The target is a bacterial polymerase nucleotidyl transferase domain-containing protein.

Target sequence: MTLTIVNDTLKTILARLKRELKNHYGDRLKQLIMFGSQARGDAHPDSDIDVLVVLKGEVNASEEIEKTGFIIASLSLEKDSVISCIFMDEYRFIHRSGPLLRNIRKEGIIL

Starting nanobody, numbered sequentially along its chain: ELQLVESGGGLVQAGGSLTVSCAASGFSVRLANLHWSRQAPGKERELVATIDYYGDTNYADTVKGRFTISRDNAKNTLYLQMNSLKPEDTAMYYCARIEPFDAGPDDWGQGTQVTVSG

Predicted complex (target, then binder):
Amino acid sequence: MTLTIVNDTLKTILARLKRELKNHYGDRLKQLIMFGSQARGDAHPDSDIDVLVVLKGEVNASEEIEKTGFIIASLSLEKDSVISCIFMDEYRFIHRSGPLLRNIRKEGIIL
Amino acid sequence: ELQLVESGGGLVQAGGSLTVSCAASGFSVRLANLHWSRQAPGKERELVATIDYYGDTNYADTVKGRFTISRDNAKNTLYLQMNSLKPEDTAMYYCARIEPFDAGPDDWGQGTQVTVSG
Repeated sequence: MTLTIVNDTLKTILARLKRELKNHYGDRLKQLIMFGSQARGDAHPDSDIDVLVVLKGEVNASEEIEKTGFIIASLSLEKDSVISCIFMDEYRFIHRSGPLLRNIRKEGIIL
Repeated sequence: ELQLVESGGGLVQAGGSLTVSCAASGFSVRLANLHWSRQAPGKERELVATIDYYGDTNYADTVKGRFTISRDNAKNTLYLQMNSLKPEDTAMYYCARIEPFDAGPDDWGQGTQVTVSG
């Protein structure tokens, strides 16, 4: 099988992010969803990489950012772009409304 | 304005082959998680094959080794190549996007009928 040479470095970094977060959270990680300009296909090379992390159970966003900060920072340096994660519990993702969640549900890409 | 249009179905003899297509508009198949599903008369709709954002594929046990899901990013089209067809493969075949788990609408099309005789 011919390996497609990385024309899509983003997919490679996102596969690694998914692997690292799955290792950290295990079954608590319910979905990892890219949104924003990268998901729409209209990103610039320097655009942020926006990711929603959907977790089982209650979520304290500040705590989750602290716990995963080293993973996110390391991958951001490799991509030379900012990976921005938002953390949310599964119940809120399924049941709450608003412009951000509406856009993610419509345009988001499950990683 | 997301749209998926299935085509390429028809009547085929048992043991034969057929490729069905799914033309996408309003989004890029390169950026999508996609699947083929099928529904035989009187049966529940069942998942047949998936292809994810990374290009990784999965198949139902009943079609593994016989069916191949693929996409053509230039034509923005998803395919299902079906080989060694059996009468039990007779069904309406549908393609759709795999959306995040919320109450959002499914992108089901009208489907394309595959009938295997013989």

Every structure and binding verdict here comes from computation, not measurement.

Problem: Is the nanobody with Leu31 to Asn and Tyr53 to Val predicted to have higher, lower or unchanged affinity?

Solution: Much lower predicted affinity, so the starting sequence remains the baseline. In the binder's CDR2 loop, Tyr53 lies against the target's Lys11, Leu14, Met34, Ile109 and Leu111, and its backbone hydrogen-bonds to Lys11. Leu31, in CDR1, only grazes the target. The variant cannot be placed reliably. Valine may be too short for that largely hydrophobic patch, though either swap could be responsible.

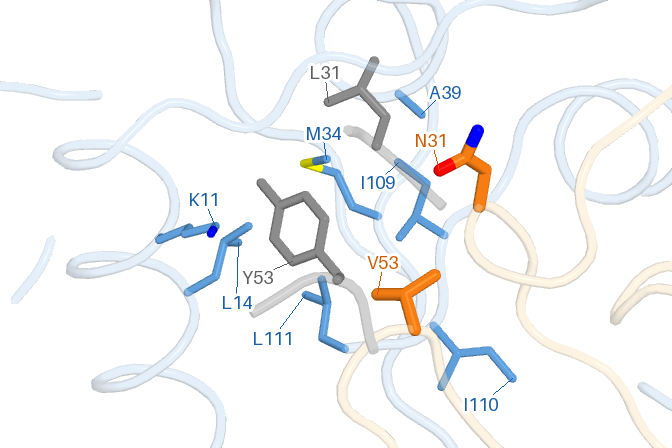
Tyr53 to Val and Leu31 to Asn, with old side chains gray, new ones orange, and target residues including Lys11, Met34 and Ala39 blue. The close-ups each come from a single predicted structure, whose polar contacts are dashed; the text follows the consensus of the predictions, so the two can differ.

Problem: Would Asn33 to Asp with Tyr53 to Ile help or hurt the modelled interaction?

Solution: Hurt, badly. The binder's Asn33, in CDR1, hydrogen-bonds to the backbone of target Ile110, and no dependable complex emerges after the swaps. Aspartate lacks asparagine's donor group and isoleucine lacks tyrosine's broad ring, so both are plausible causes.

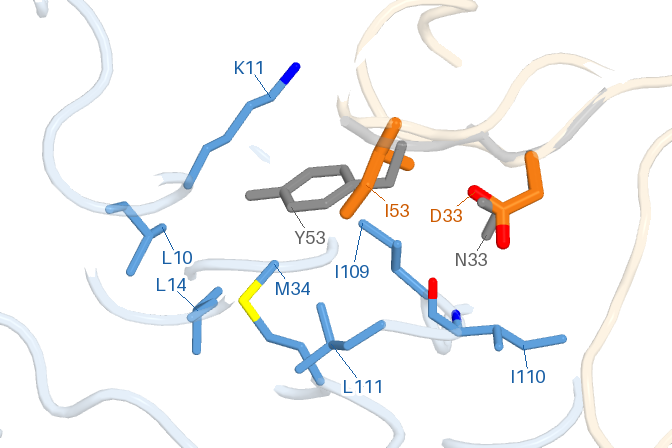
Tyr53 to Ile and Asn33 to Asp, overlaid on the baseline complex near target Lys11, Met34 and Ile110.

Problem: With Arg97 to Asn and Pro100 to Gly, is the nanobody expected to hold the target more firmly than the baseline does?

Solution: No, far less firmly in the prediction. Both positions sit in CDR3, where Arg97 hydrogen-bonds to the backbone of target Lys106 and Pro100 rests on target Ile33, Phe93 and Ile110. The variant's placement is uncertain. Asparagine may not reach far enough, and glycine may loosen the loop.

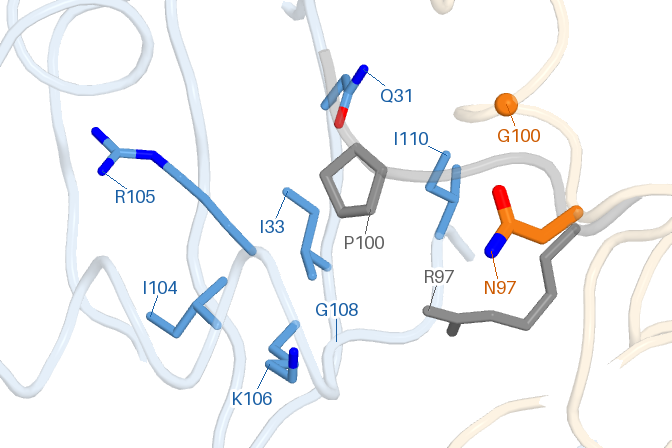
Pro100 to Gly and Arg97 to Asn, overlaid on the baseline complex near target Ile33, Lys106 and Ile110.

Problem: How do the binder swaps Leu31 to Ile and Asp102 to Ser alter the interaction?

Solution: The predicted interaction is enhanced, and this design becomes the baseline. Where leucine only brushes the target, Ile31 settles against its Ala39. Binder position 102, in CDR3, has no lasting contact before or after. A snugger fit at 31 could explain the gain, but so could shedding a charge at 102.

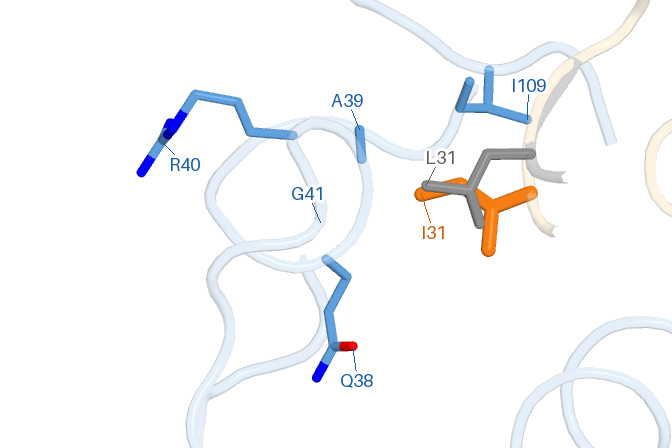
Leu31 to Ile beside target Gln38, Ala39 and Ile109.

Problem: Does the binder swap Pro100 to Arg count as affinity-enhancing, affinity-reducing or neutral?

Solution: Strongly affinity-reducing, by prediction. The baseline's proline nestles against target Ile33, Gly108 and Ile110, while the arginine variant finds no convincing fit. This lone swap shows that the position matters, probably because a compact, rigid ring suits this mostly nonpolar spot.

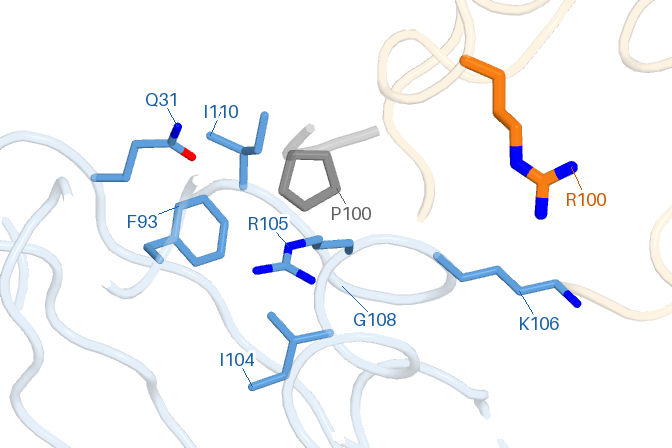
Pro100 to Arg, overlaid on the baseline complex near target Phe93, Gly108 and Ile110.

Problem: Would Tyr53 to Asn with Phe101 to Trp help or hurt the binder?

Solution: Hurt, with a large drop in predicted binding. The swaps replace the ring covering target Leu14 and Met34 and enlarge a CDR3 residue that leans on target Phe93, Ile94 and Arg105. With two changes and no trustworthy structure, lost coverage cannot be told apart from crowding.

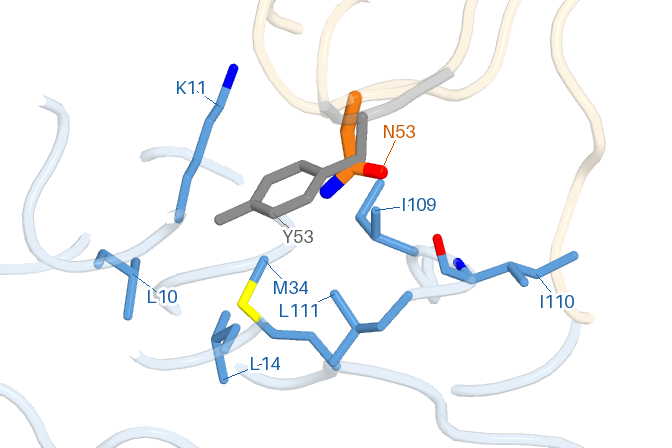
Tyr53 to Asn, overlaid on the baseline complex near target Lys11, Leu14 and Met34.

Problem: Do Arg30 to Gln and Pro100 to His give the nanobody a firmer hold than the baseline has?

Solution: No, its expected hold is far weaker. Arg30, in CDR1, hydrogen-bonds through its backbone to target Lys11, while bringing two positive charges close together. Glutamine should relieve that repulsion, yet the variant has no well-defined binding position. Losing the proline is the likelier cause, given the lone swap at 100.

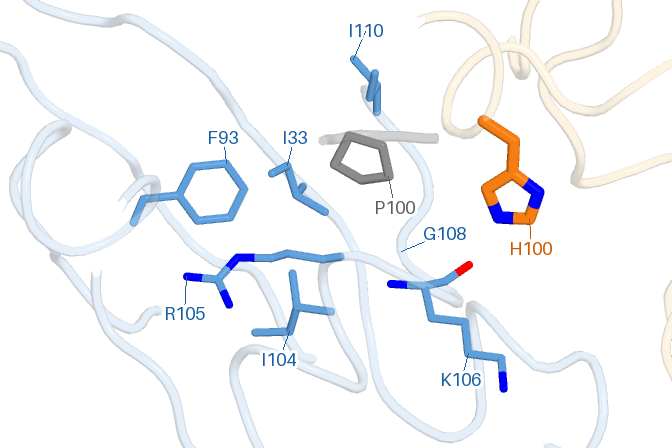
Pro100 to His, overlaid on the baseline complex near target Ile33, Phe93 and Ile110.

Problem: What do Ile31 to His and Pro100 to Tyr do to the binder's interaction with the target?

Solution: The modelled interaction is greatly diminished. Aromatic rings replace the isoleucine on target Ala39 and the proline on target Ile33, Gly108 and Ile110, and the new contacts are too uncertain to read. The result fits a need for proline without isolating it.

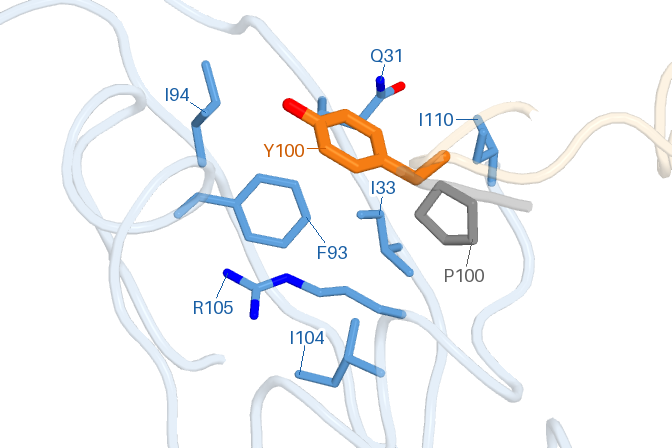
Pro100 to Tyr among target Ile33, Phe93 and Ile110.

Problem: Is the binder swap Glu99 to Val affinity-enhancing, affinity-reducing or neutral?

Solution: Strongly affinity-enhancing in the prediction, making this the new baseline. Both side chains at this CDR3 position merely skim the target around Arg105 and Ile110. The new contacts appear elsewhere: binder Leu2 meets target Lys106, binder Pro100 meets target Phe93, and binder Phe101 meets target Lys30. Removing glutamate may let the loop seat better, although its own contacts do not explain the gain.

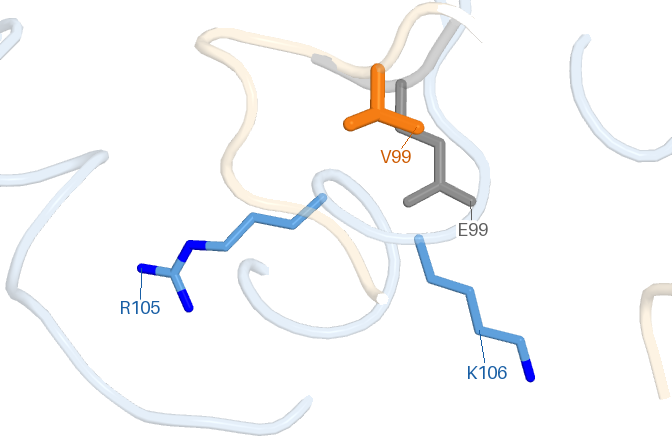
Glu99 to Val near target Arg105 and Lys106.

Problem: Would swapping the binder's Arg97 to Asp help or hurt?

Solution: Hurt, and predicted binding falls sharply. Arginine donates a hydrogen bond to the backbone of target Lys106, whereas the aspartate variant yields no credible complex. A short, negative side chain presumably cannot stand in for that long donor.

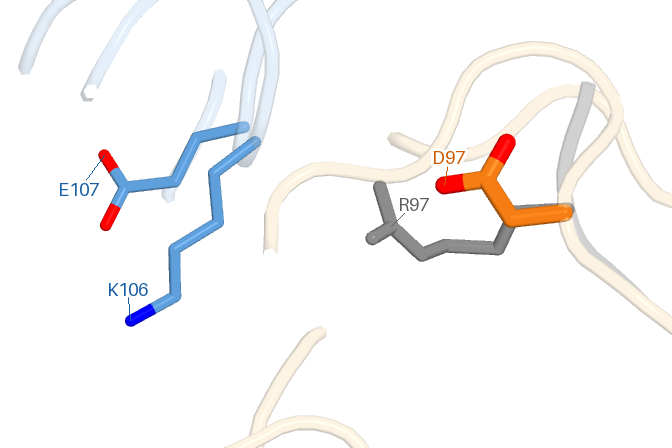
Arg97 to Asp, overlaid on the baseline complex near target Lys106 and Glu107.

Problem: Do the nanobody swaps Phe101 to Asn and Ser102 to Gly leave the target bound more firmly?

Solution: Yes, more firmly as modelled, and both swaps join the baseline. Phe101 spreads across target Lys30, Gln31, Val54, Glu90, Phe93 and Ile94. Asn101 keeps only Gln31, but adds a hydrogen bond to it from its own backbone, while Gly102 just brushes target Ile94. Binder Leu2 and Pro105 also lose their contact with target Lys106. Perhaps glycine's flexibility allows the new bond, but neither swap can take the credit alone.

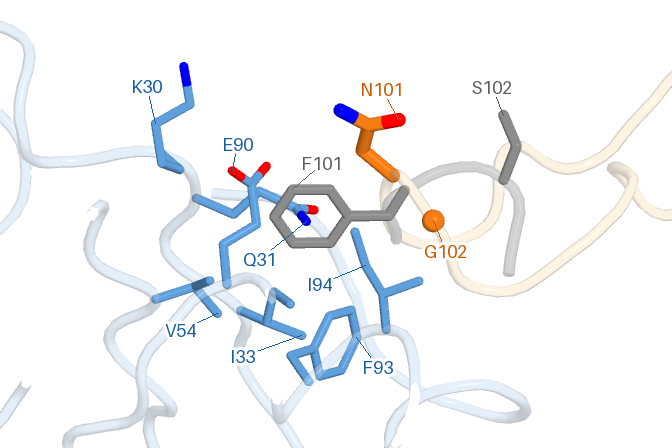
Phe101 to Asn and Ser102 to Gly near target Gln31, Phe93 and Ile94.

Problem: How do Ile31 to His and Ile98 to Trp change the nanobody's interaction?

Solution: The computed interaction is much diminished. His31 gives up the contact with target Ala39 and only grazes target Lys11 and Ile109. In CDR3, Ile98 lightly touches target Ile110, while Trp98 finds no consistent partner. The cost could come from the lost contact at 31 or from tryptophan's bulk disturbing the loop.

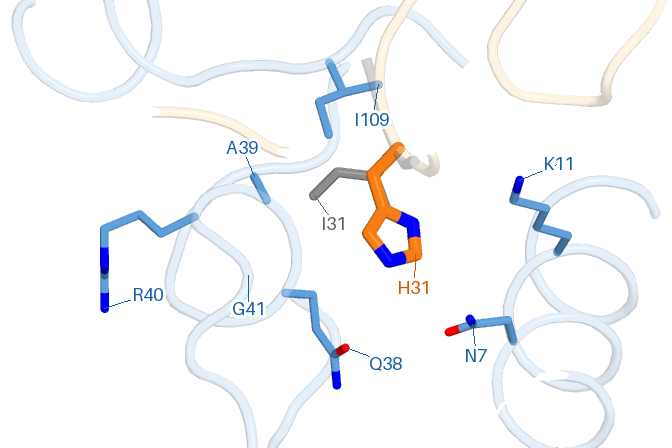
Ile31 to His near target Lys11, Ala39 and Ile109.

Problem: Does a binder with Arg30 to His and Asn101 to Ile gain affinity, lose it or stay neutral?

Solution: Predicted affinity stays about the same, and the baseline stands. His30 keeps the backbone hydrogen bond to target Lys11 without the like-charge pairing. Ile101 keeps its own to target Gln31 and adds contacts with target Lys30, Glu90, Phe93 and Ile94. Both changes look attractive, so the contacts do not explain the lack of gain.

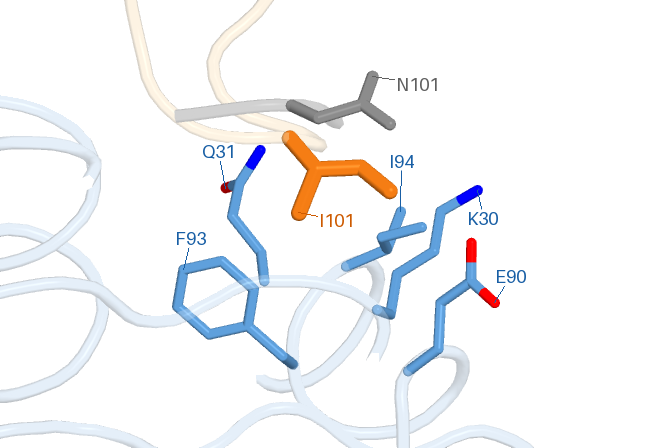
Asn101 to Ile beside target Gln31, Phe93 and Ile94.

Problem: Would Tyr53 to Gln with Ala103 to Trp help or hurt the binder?

Solution: Hurt, by a wide predicted margin. Polar glutamine replaces the ring on the target's hydrophobic patch, and tryptophan replaces a small CDR3 residue tucked against target Arg105. No reliable arrangement results, and either poorer coverage or added bulk could be why.

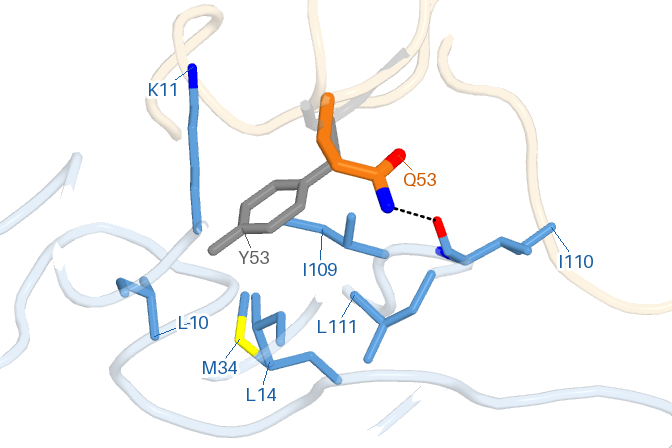
Tyr53 to Gln among target Lys11, Leu14, Met34 and Ile109.

Problem: Does Tyr54 to Phe make the nanobody grip more firmly than the baseline?

Solution: No, about as firmly in the prediction, so tyrosine stays. This CDR2 residue rests on target Ala15 and Leu111, and phenylalanine keeps both while adding target Leu14. The hydroxyl appears dispensable on this nonpolar surface.

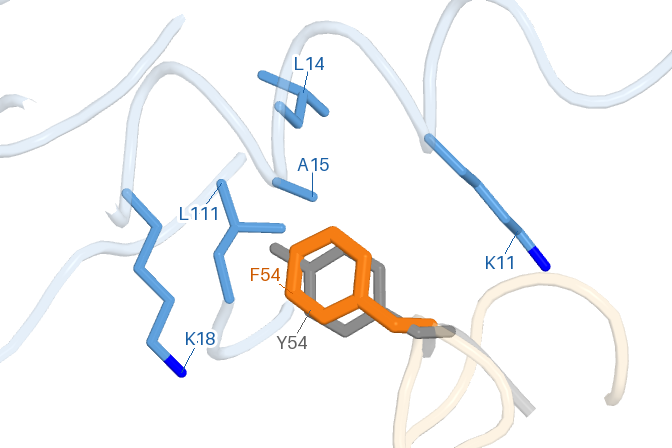
Tyr54 to Phe beside target Leu14, Ala15 and Leu111.

Problem: How do the binder swaps Tyr54 to Pro and Pro100 to Leu alter the interaction?

Solution: The predicted interaction is severely diminished. The design gives up the ring on target Ala15 and Leu111 along with the proline on target Ile33, Phe93 and Gly108, and its position is left unresolved. Adding one proline and removing another may reshape both loops.

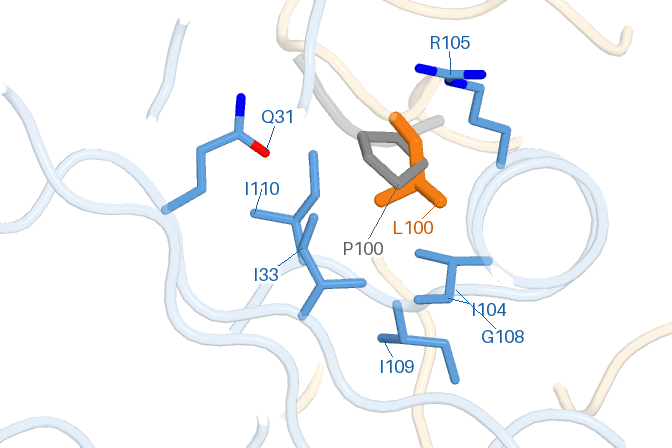
Pro100 to Leu near target Ile33, Gly108 and Ile110.

Problem: In the binder, is Tyr53 to Ser with Tyr54 to Phe affinity-enhancing, affinity-reducing or neutral?

Solution: Strongly affinity-reducing, as computed. Ser53 loses the backbone hydrogen bond to target Lys11 and only skims the patch that tyrosine covers. Phe54 lies against target Leu14, Ala15, Lys18 and Leu111, while binder Ile31 shifts from target Ala39 to Lys11, Met34 and Ile109. Since Tyr54 to Phe is neutral alone, the loss points to position 53, where serine is probably too small.

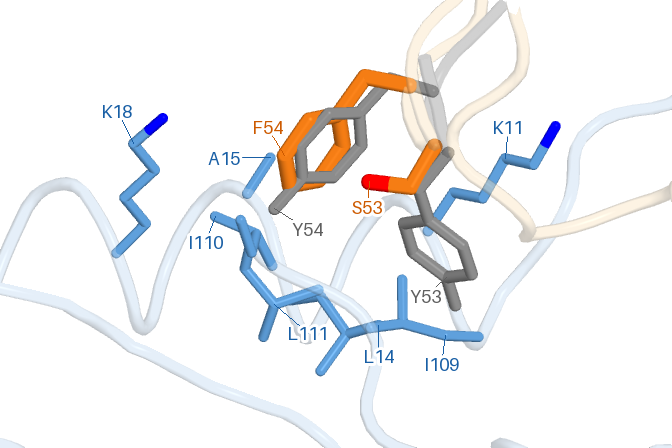
Tyr53 to Ser and Tyr54 to Phe near target Lys11, Leu14, Lys18 and Leu111.

Problem: Would Val99 to Arg with Asn101 to Tyr help or hurt the binder?

Solution: Neither, really: predicted binding is similar, and the baseline is kept. Like valine, Arg99 makes only glancing contact around target Arg105, and Tyr101 preserves both the packing and the backbone hydrogen bond with target Gln31. This suggests that the earlier gain at 99 owes more to losing glutamate than to valine itself.

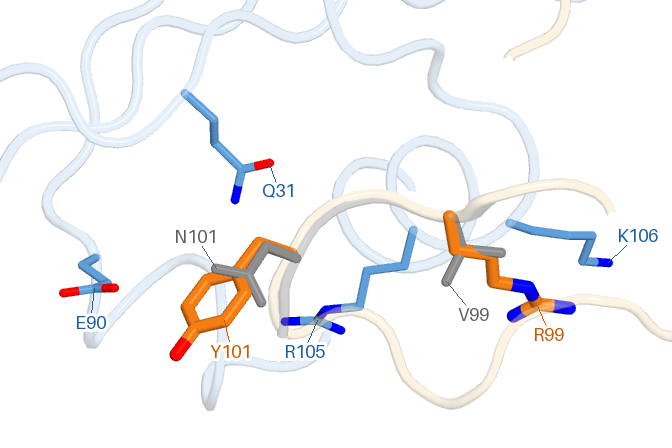
Asn101 to Tyr and Val99 to Arg near target Gln31, Arg105 and Lys106.

The best design overall carries Leu31 to Ile, Glu99 to Val, Phe101 to Asn and Asp102 to Gly. It is predicted to bind far better than the start, with a confidently modelled interface.

Its sequence: ELQLVESGGGLVQAGGSLTVSCAASGFSVRIANLHWSRQAPGKERELVATIDYYGDTNYADTVKGRFTISRDNAKNTLYLQMNSLKPEDTAMYYCARIVPNGAGPDDWGQGTQVTVSG

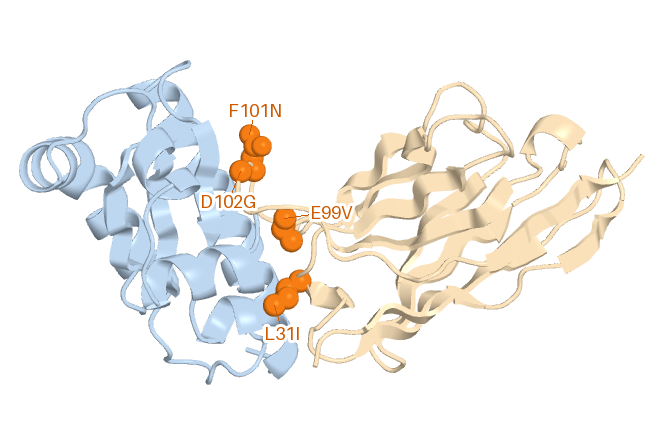
The whole final complex, with the target pale blue, the binder pale orange and the side chains that differ from the start as orange spheres.

The predictions favor three anchors on the binder. Tyr53 supplies a broad ring for the target's Leu14, Met34, Ile109 and Leu111. Pro100 sets a compact, rigid one against target Ile33, Phe93 and Gly108. Arg97 extends a long donor to the backbone of target Lys106. Every design that replaces one of them fares far worse.

Around those anchors, binder position 54 takes either tyrosine or phenylalanine. Paired swaps give more tentative support to Ile31 on target Ala39, Asn33 at the backbone of target Ile110, a small Ala103 beside target Arg105, and glycine at 102. Binder positions 30 and 101 bond to target Lys11 and Gln31 through their backbones and accept more than one side chain. The predictions argue against glutamate at 99, and against assuming that extra contacts alone will strengthen binding.